# Shaping a minibinder against a PepSY domain protein

How does a helical binder grip a surface that is partly greasy and partly charged? This site on a PepSY domain-containing protein from Algoriphagus sets a hydrophobic helix face beside an acidic loop. Burying nonpolar groups is generally favorable, but polar groups give up their water at a cost.

Target sequence: MKTSIKLFTLILFTFLMACSSTDAEDPLDVFREIAYNSLTATEKSSLIGDWKEAEVGSWVDGYYLVSFATKDDSTLGPIRVVVDPVRGVVIEKLPRF

Starting minibinder, 80 residues long: NNNEEDEEELKAVMAAITYYLRKKKQTKNKKEEKEISAKIKRLVKKASKILKKLKKNNSPEEVEFYEKEFEALLEKIKQQ

This is the structural model for those sequences.
Amino acid sequence: MKTSIKLFTLILFTFLMACSSTDAEDPLDVFREIAYNSLTATEKSSLIGDWKEAEVGSWVDGYYLVSFATKDDSTLGPIRVVVDPVRGVVIEKLPRF
Amino acid sequence: NNNEEDEEELKAVMAAITYYLRKKKQTKNKKEEKEISAKIKRLVKKASKILKKLKKNNSPEEVEFYEKEFEALLEKIKQQ
């Protein structure tokens, strides 16, 4: 009886942890990953937050714009990368401000 | 509108499936291959749900392209 309560509590806790991380599949993460992997080590070190937090918006010709917030945004703006997820390539990296 | 959002989401999901199919062919690591396959399966379920929604709200002509593209992806998945 007491063992069943402890097991139920452990299962419930595990379930709550799984629920809090269950934004399990964001298709935009493909766009973010392609863009992130194109960055230099210096660029990666300048990012604020995790690469999965990058903003993704539509671009021309069916491409996507991935924008990474950086420590230098007030002077240089975000790092902006145009990707083609179908081919799995970076089309271009937009100039900083 | 809802229709445009669903269409854009379906395009993004199918692009993600296409990317992971390519990545699966390139990997030599069996752990990574299994992880990629799991991602593909979840994305296929997501695409299927969106496509069913689009079929309810649109003419067959409007969704035919996406249906054909999705069926082609399913066939590629089967062949792996």

All structures and binding outcomes here are computed predictions, and none has been measured. Each step mutates the running best, and its mutations carry forward only if predicted binding improves.

## 1. Leu43Phe

Leu43, on the binder's second helix, rests against target Glu25 and Pro27. Replacing it with phenylalanine is predicted to stabilize the complex, giving a new running best.

Phe43 keeps those contacts and adds target Asp26, while binder Ala12 now reaches target Pro27. The broad ring probably covers the loop better than leucine does.

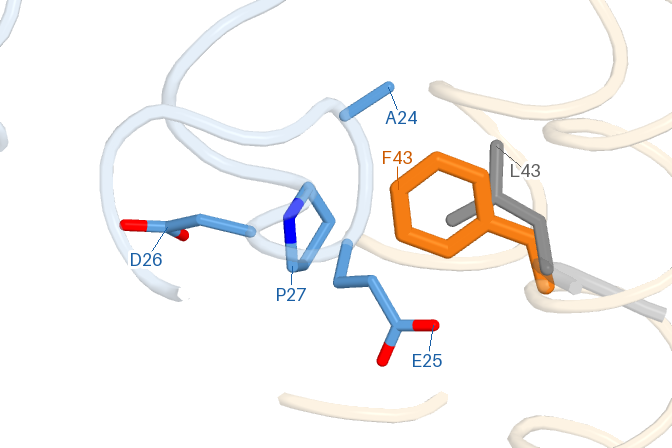
Leu43Phe beside target Ala24 through Pro27, with the old side chain gray, the new one orange and target residues blue. The close-ups each come from a single predicted structure, whose polar contacts are dashed; only those that persist from model to model count as bonds in the text.

## 2. Glu8Gly + Phe43Gln

Glu8, on the binder's first helix, grazes target Ser58 and Tyr64, while Phe43 covers the acidic loop. With both mutated, predicted binding is reduced.

Gly8 has no lasting contact, and Gln43 trades the ring's packing for a hydrogen bond to the target's Glu25 backbone. The first helix gains contact with target Leu28 and Gly88 but loses contacts with Phe31, Pro85 and Glu33. Lost packing or glycine's flexibility could be responsible.

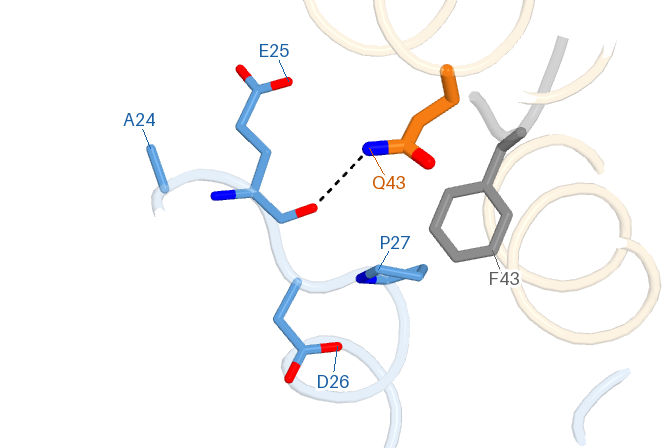
Phe43Gln with target Ala24, Glu25, Asp26 and Pro27.

## 3. Tyr20Val + Lys46Glu

Binder Tyr20 leans on target Val30, and Lys46, on the second helix, brushes target Glu25 and Pro27. The pair brings a large predicted loss.

No reliable bound arrangement emerges. Valine may be too short, and glutamate may be repelled by the acidic loop.

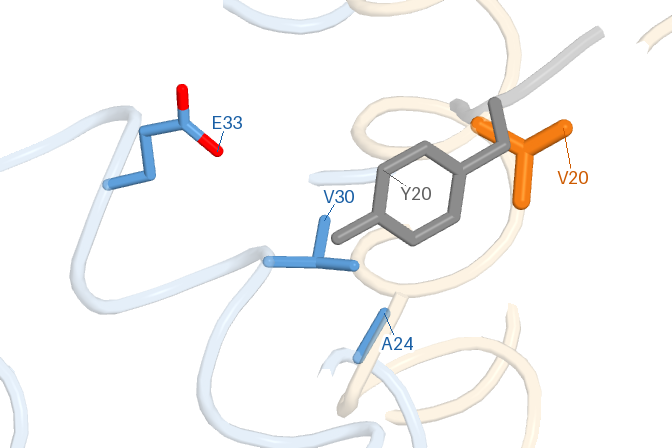
Tyr20Val overlaid on the earlier pose, near target Ala24, Val30 and Glu33.

## 4. Lys11Leu + Arg22Asp

On the first helix, Lys11 skims target Tyr64, while Arg22 lies against target Arg87 and hydrogen-bonds to the Val86 backbone. These mutations are predicted to destabilize the complex severely.

The binder's placement becomes uncertain. Aspartate lacks arginine's reach and hydrogen-bond donors, a plausible cause, though Leu11 may contribute.

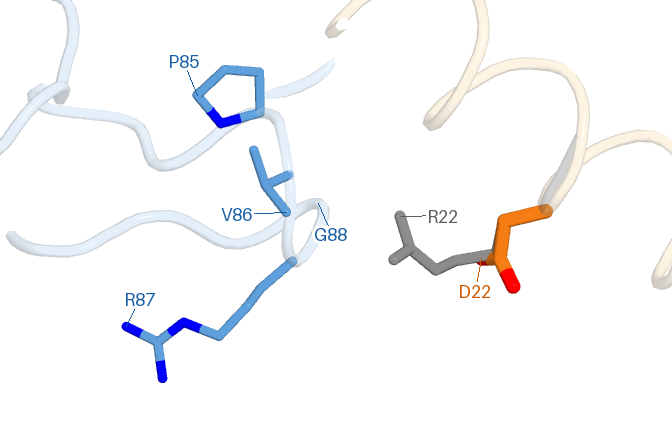
Arg22Asp overlaid on the earlier pose, beside target Pro85 through Gly88.

## 5. Ala16Asn + Tyr19Phe

Midway along the first helix, Ala16 sits against target Pro27 and Val30, and Tyr19 against target Val30 and Ile34. Predicted binding is sharply reduced.

The new contacts cannot be assigned with confidence. Phenylalanine removes only a hydroxyl, so a polar asparagine in a nonpolar spot seems the likelier problem.

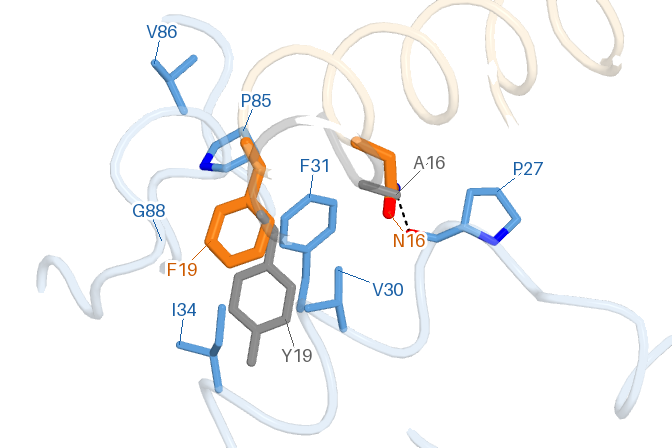
Ala16Asn + Tyr19Phe among target Pro27, Val30, Phe31 and Ile34.

## 6. Tyr20Ile + Lys23Tyr

Binder Tyr20 touches target Val30, and Lys23, a helical turn along, forms a salt bridge with target Glu33. The result is a predicted loss.

There is no dependable model of this complex. Tyrosine cannot replace lysine's charge, and isoleucine may fit Val30 less well.

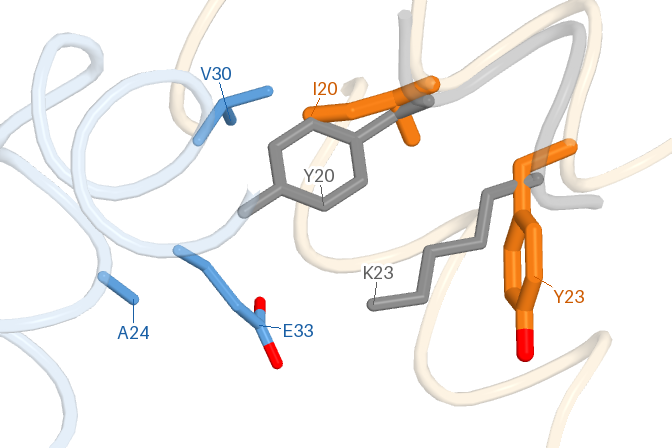
Tyr20Ile + Lys23Tyr with target Ala24, Val30 and Glu33.

## 7. Ala15Phe + Arg22Ala

Binder Ala15 meets target Pro85, and binder Arg22 holds Val86 and Arg87 in the same target loop. Changing both is predicted to destabilize the complex.

The binding geometry is unresolved. Phenylalanine might crowd the loop, while alanine gives up arginine's hydrogen bond.

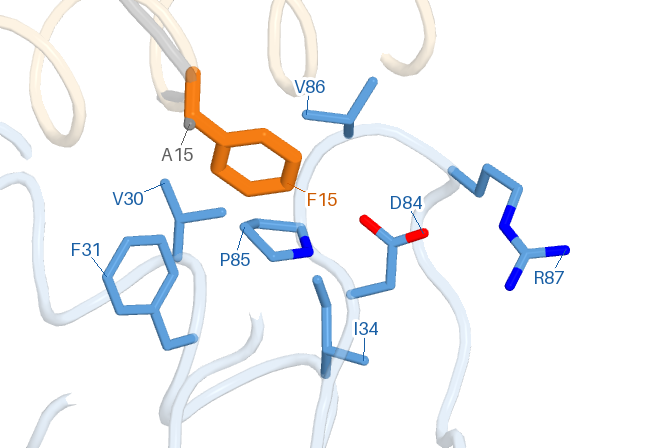
Ala15Phe overlaid on the earlier pose, near target Phe31, Pro85 and Val86.

## 8. Ala16Gly + Lys46Tyr

Binder Ala16 nestles against target Pro27 and Val30, whereas Lys46 only skirts the acidic loop. A large predicted loss follows.

The variant finds no convincing placement. Glycine removes a packing methyl group and may loosen the helix, although tyrosine's bulk could also matter.

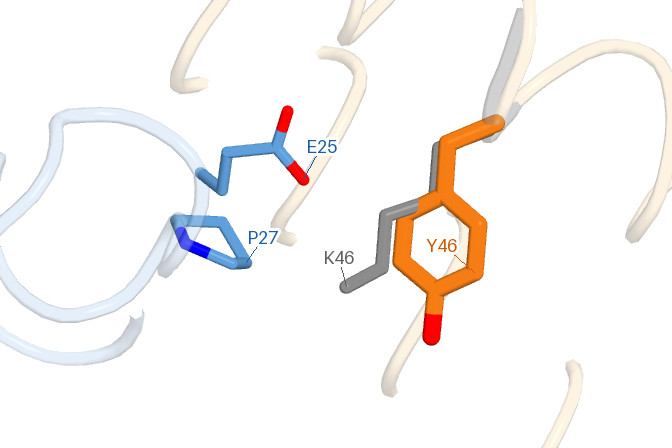
Lys46Tyr overlaid on the earlier pose, beside target Glu25 and Pro27.

## 9. Lys46Gln

Binder Lys46, in glancing contact with target Glu25 and Pro27, now changes alone. Predicted binding is improved, and Gln46 joins Phe43 in the running best.

The glutamine settles against target Ala24 and Glu25 and hydrogen-bonds to the Glu25 backbone. Even beside an acidic loop, a well-placed neutral amide appears more useful than a loosely held positive charge.

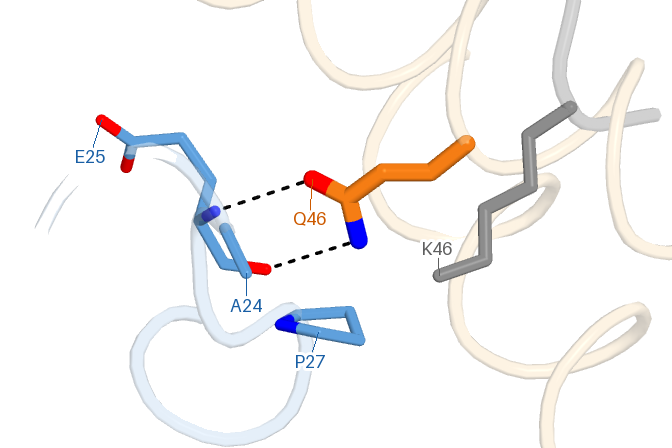
Lys46Gln with target Ala24, Glu25 and Pro27.

## 10. Lys24Ala

Lys24, on the binder's first helix, has no persistent contact with the target. With alanine there, predicted binding is essentially unchanged, so the lysine stays.

Alanine finds no partner either, suggesting that this position lies outside the interface.

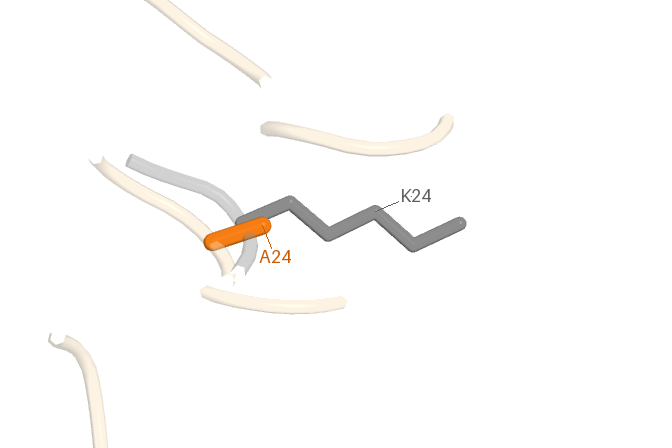
Lys24Ala, with no target residue close enough to draw.

## 11. Arg22Lys + Phe43Met

Binder Arg22 hydrogen-bonds to the backbone of target Val86 and Arg87, while Phe43 spans target Glu25 through Pro27. The combination is predicted to destabilize the complex greatly.

The binder shifts. Lys22 retains only a hydrogen bond to the Arg87 backbone, and Met43 touches only Glu25, which binder Lys39 now also meets. Weakening the hold on both loops at once may explain the size of the loss.

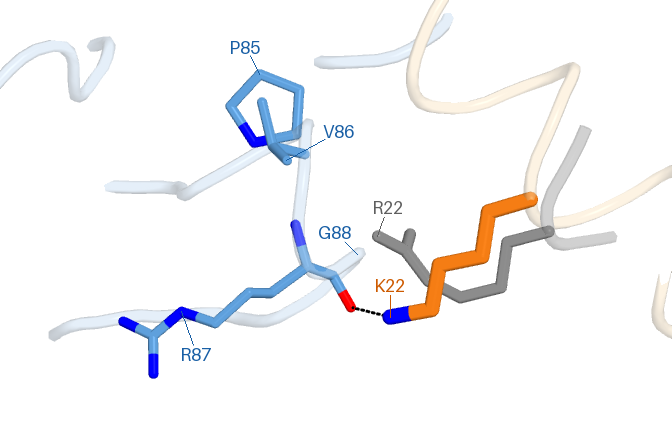
Arg22Lys beside target Pro85, Val86, Arg87 and Gly88.

## 12. Arg42Glu

Arg42, on the second helix, lies along target Glu25 and forms a salt bridge with it. Reversing the charge leaves predicted binding about the same, and Arg42 is retained.

Glu42 loses the bridge but still touches Glu25. Perhaps surrounding water makes this ion pair worth little.

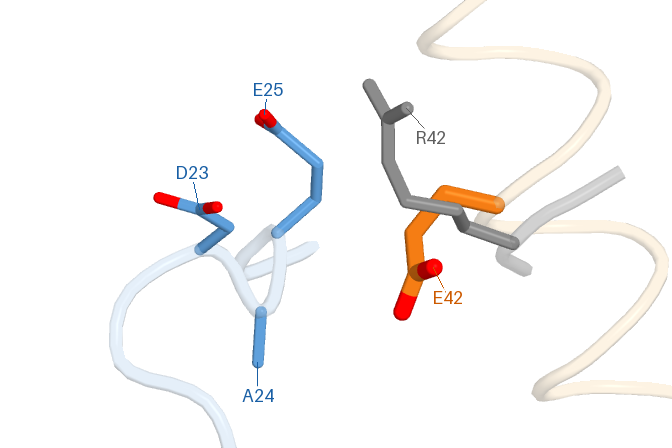
Arg42Glu with target Asp23, Ala24 and Glu25.

## 13. Ala16Trp

Binder Ala16 presents its methyl group to target Pro27 and Val30. Tryptophan in its place produces a large predicted loss.

No trustworthy pose remains. Because this mutation stands alone, it is the clearest sign that the position probably has little room for bulk.

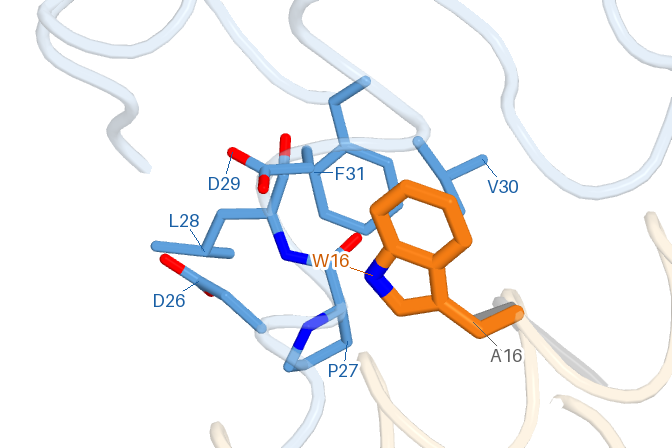
Ala16Trp overlaid on the earlier pose, against target Asp26 through Phe31.

## 14. Phe43His

Binder Phe43 lies across target Glu25, Asp26 and Pro27. With histidine, predicted binding is reduced.

His43 loses Asp26, while binder Ala12 and Ala16 lose target Phe31 and Pro27, respectively. A smaller, more polar ring seems to seat the binder less well.

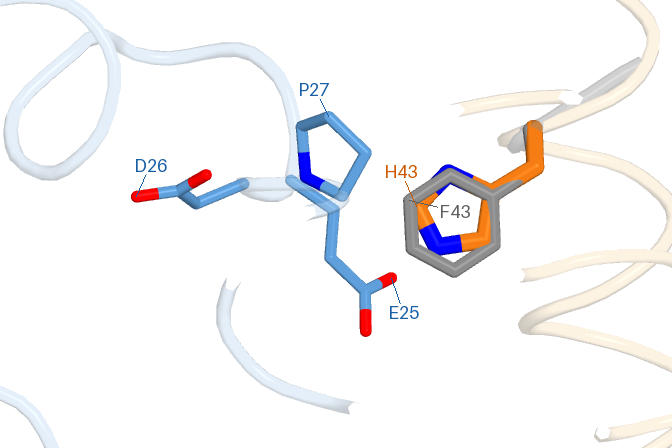
Phe43His near target Glu25 through Pro27, with the old binder overlaid on the new pose.

## 15. Ala16Trp + Tyr19Trp

Binder Ala16 contacts target Pro27 and Val30, and Tyr19 reaches target Val30, Ile34 and Gly88. Predicted binding falls steeply with tryptophan at both positions.

The complex cannot be modelled reliably. Ala16Trp alone already causes a large predicted loss, so this says little about Trp19.

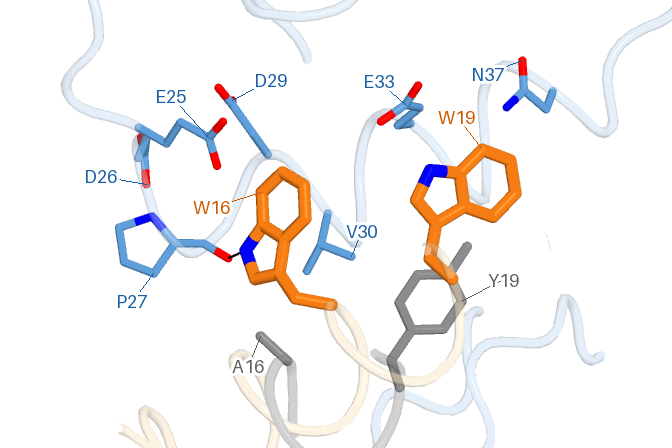
Ala16Trp + Tyr19Trp with target residues including Pro27, Val30 and Glu33.

## 16. Ala12Pro + Tyr19Glu

On the first helix, Ala12 touches target Pro27 and Phe31, and Tyr19 meets target Val30, Ile34 and Gly88. The pair yields a predicted gain, and both mutations enter the running best.

Pro12 keeps only Pro27, while Glu19 lies against Val30, Phe31 and Ile34. These contacts do not readily explain the gain, since proline usually strains a helix and glutamate is an unlikely partner for a hydrophobic patch.

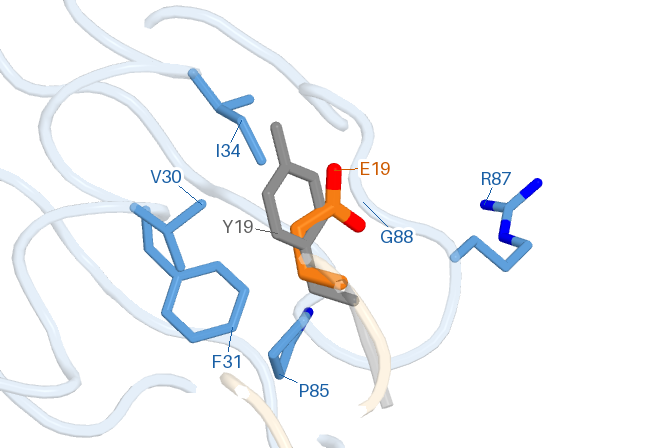
Tyr19Glu near target Val30, Phe31, Ile34 and Gly88.

## 17. Pro12Ser + Glu19Phe

Binder Pro12 rests on target Pro27, and Glu19 on target Val30, Phe31 and Ile34. Replacing both is predicted to stabilize the complex, and the mutations are kept.

Ser12 touches target Leu28, Phe19 covers the hydrophobic patch plus target Gly88, and binder Ala15 gains target Tyr64. A nonpolar ring plausibly suits this patch, though removing proline may also help. Phe19's presence here strengthens the suspicion that Asn16 drives the loss in step 5.

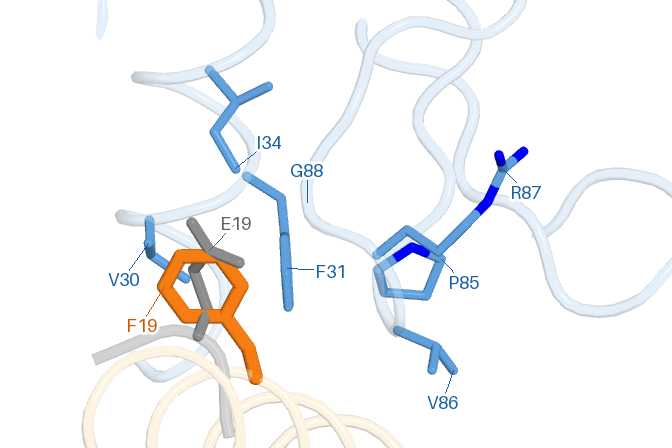
Glu19Phe among target Val30, Phe31, Ile34 and Pro85 through Gly88.

## What this target wants from a binder

The best design overall comes from step 17 and carries Ala12Ser + Tyr19Phe + Leu43Phe + Lys46Gln relative to the start. Its predicted binding is greatly improved, and its interface is modelled with confidence.

Final sequence: NNNEEDEEELKSVMAAITFYLRKKKQTKNKKEEKEISAKIKRFVKQASKILKKLKKNNSPEEVEFYEKEFEALLEKIKQQ

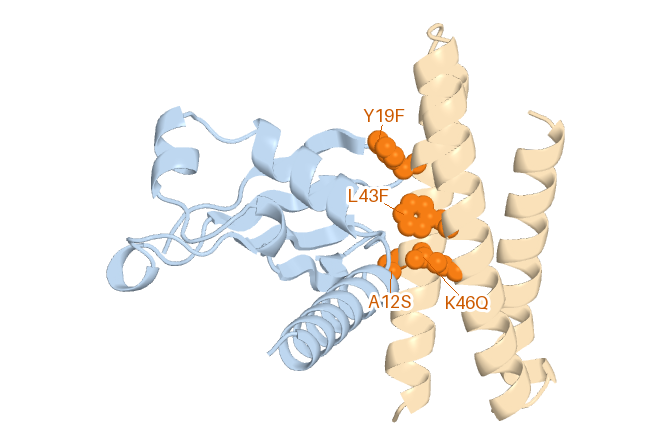
The final complex, with the target pale blue, the binder pale orange and side chains that differ from the start shown as orange spheres.

At the target's acidic loop, the predictions favor packing and backbone hydrogen bonding over simple charge matching. Phenylalanine at binder position 43 outperforms leucine and histidine, and glutamine at 46 outperforms lysine, each in a direct comparison. The salt bridge from binder Arg42 appears dispensable.

On the first helix, they favor a small alanine at 16 against target Pro27, and phenylalanine at 19 over target Val30, Phe31 and Ile34, together with serine at 12. They also support keeping binder Tyr20 against target Val30 and binder Arg22 against target Arg87, although the evidence for both comes only from paired mutations.

The clearest thing to avoid is bulk at binder position 16. Glycine or asparagine there, and glutamate or tyrosine at 46, also accompany large predicted losses, though their individual shares remain unknown.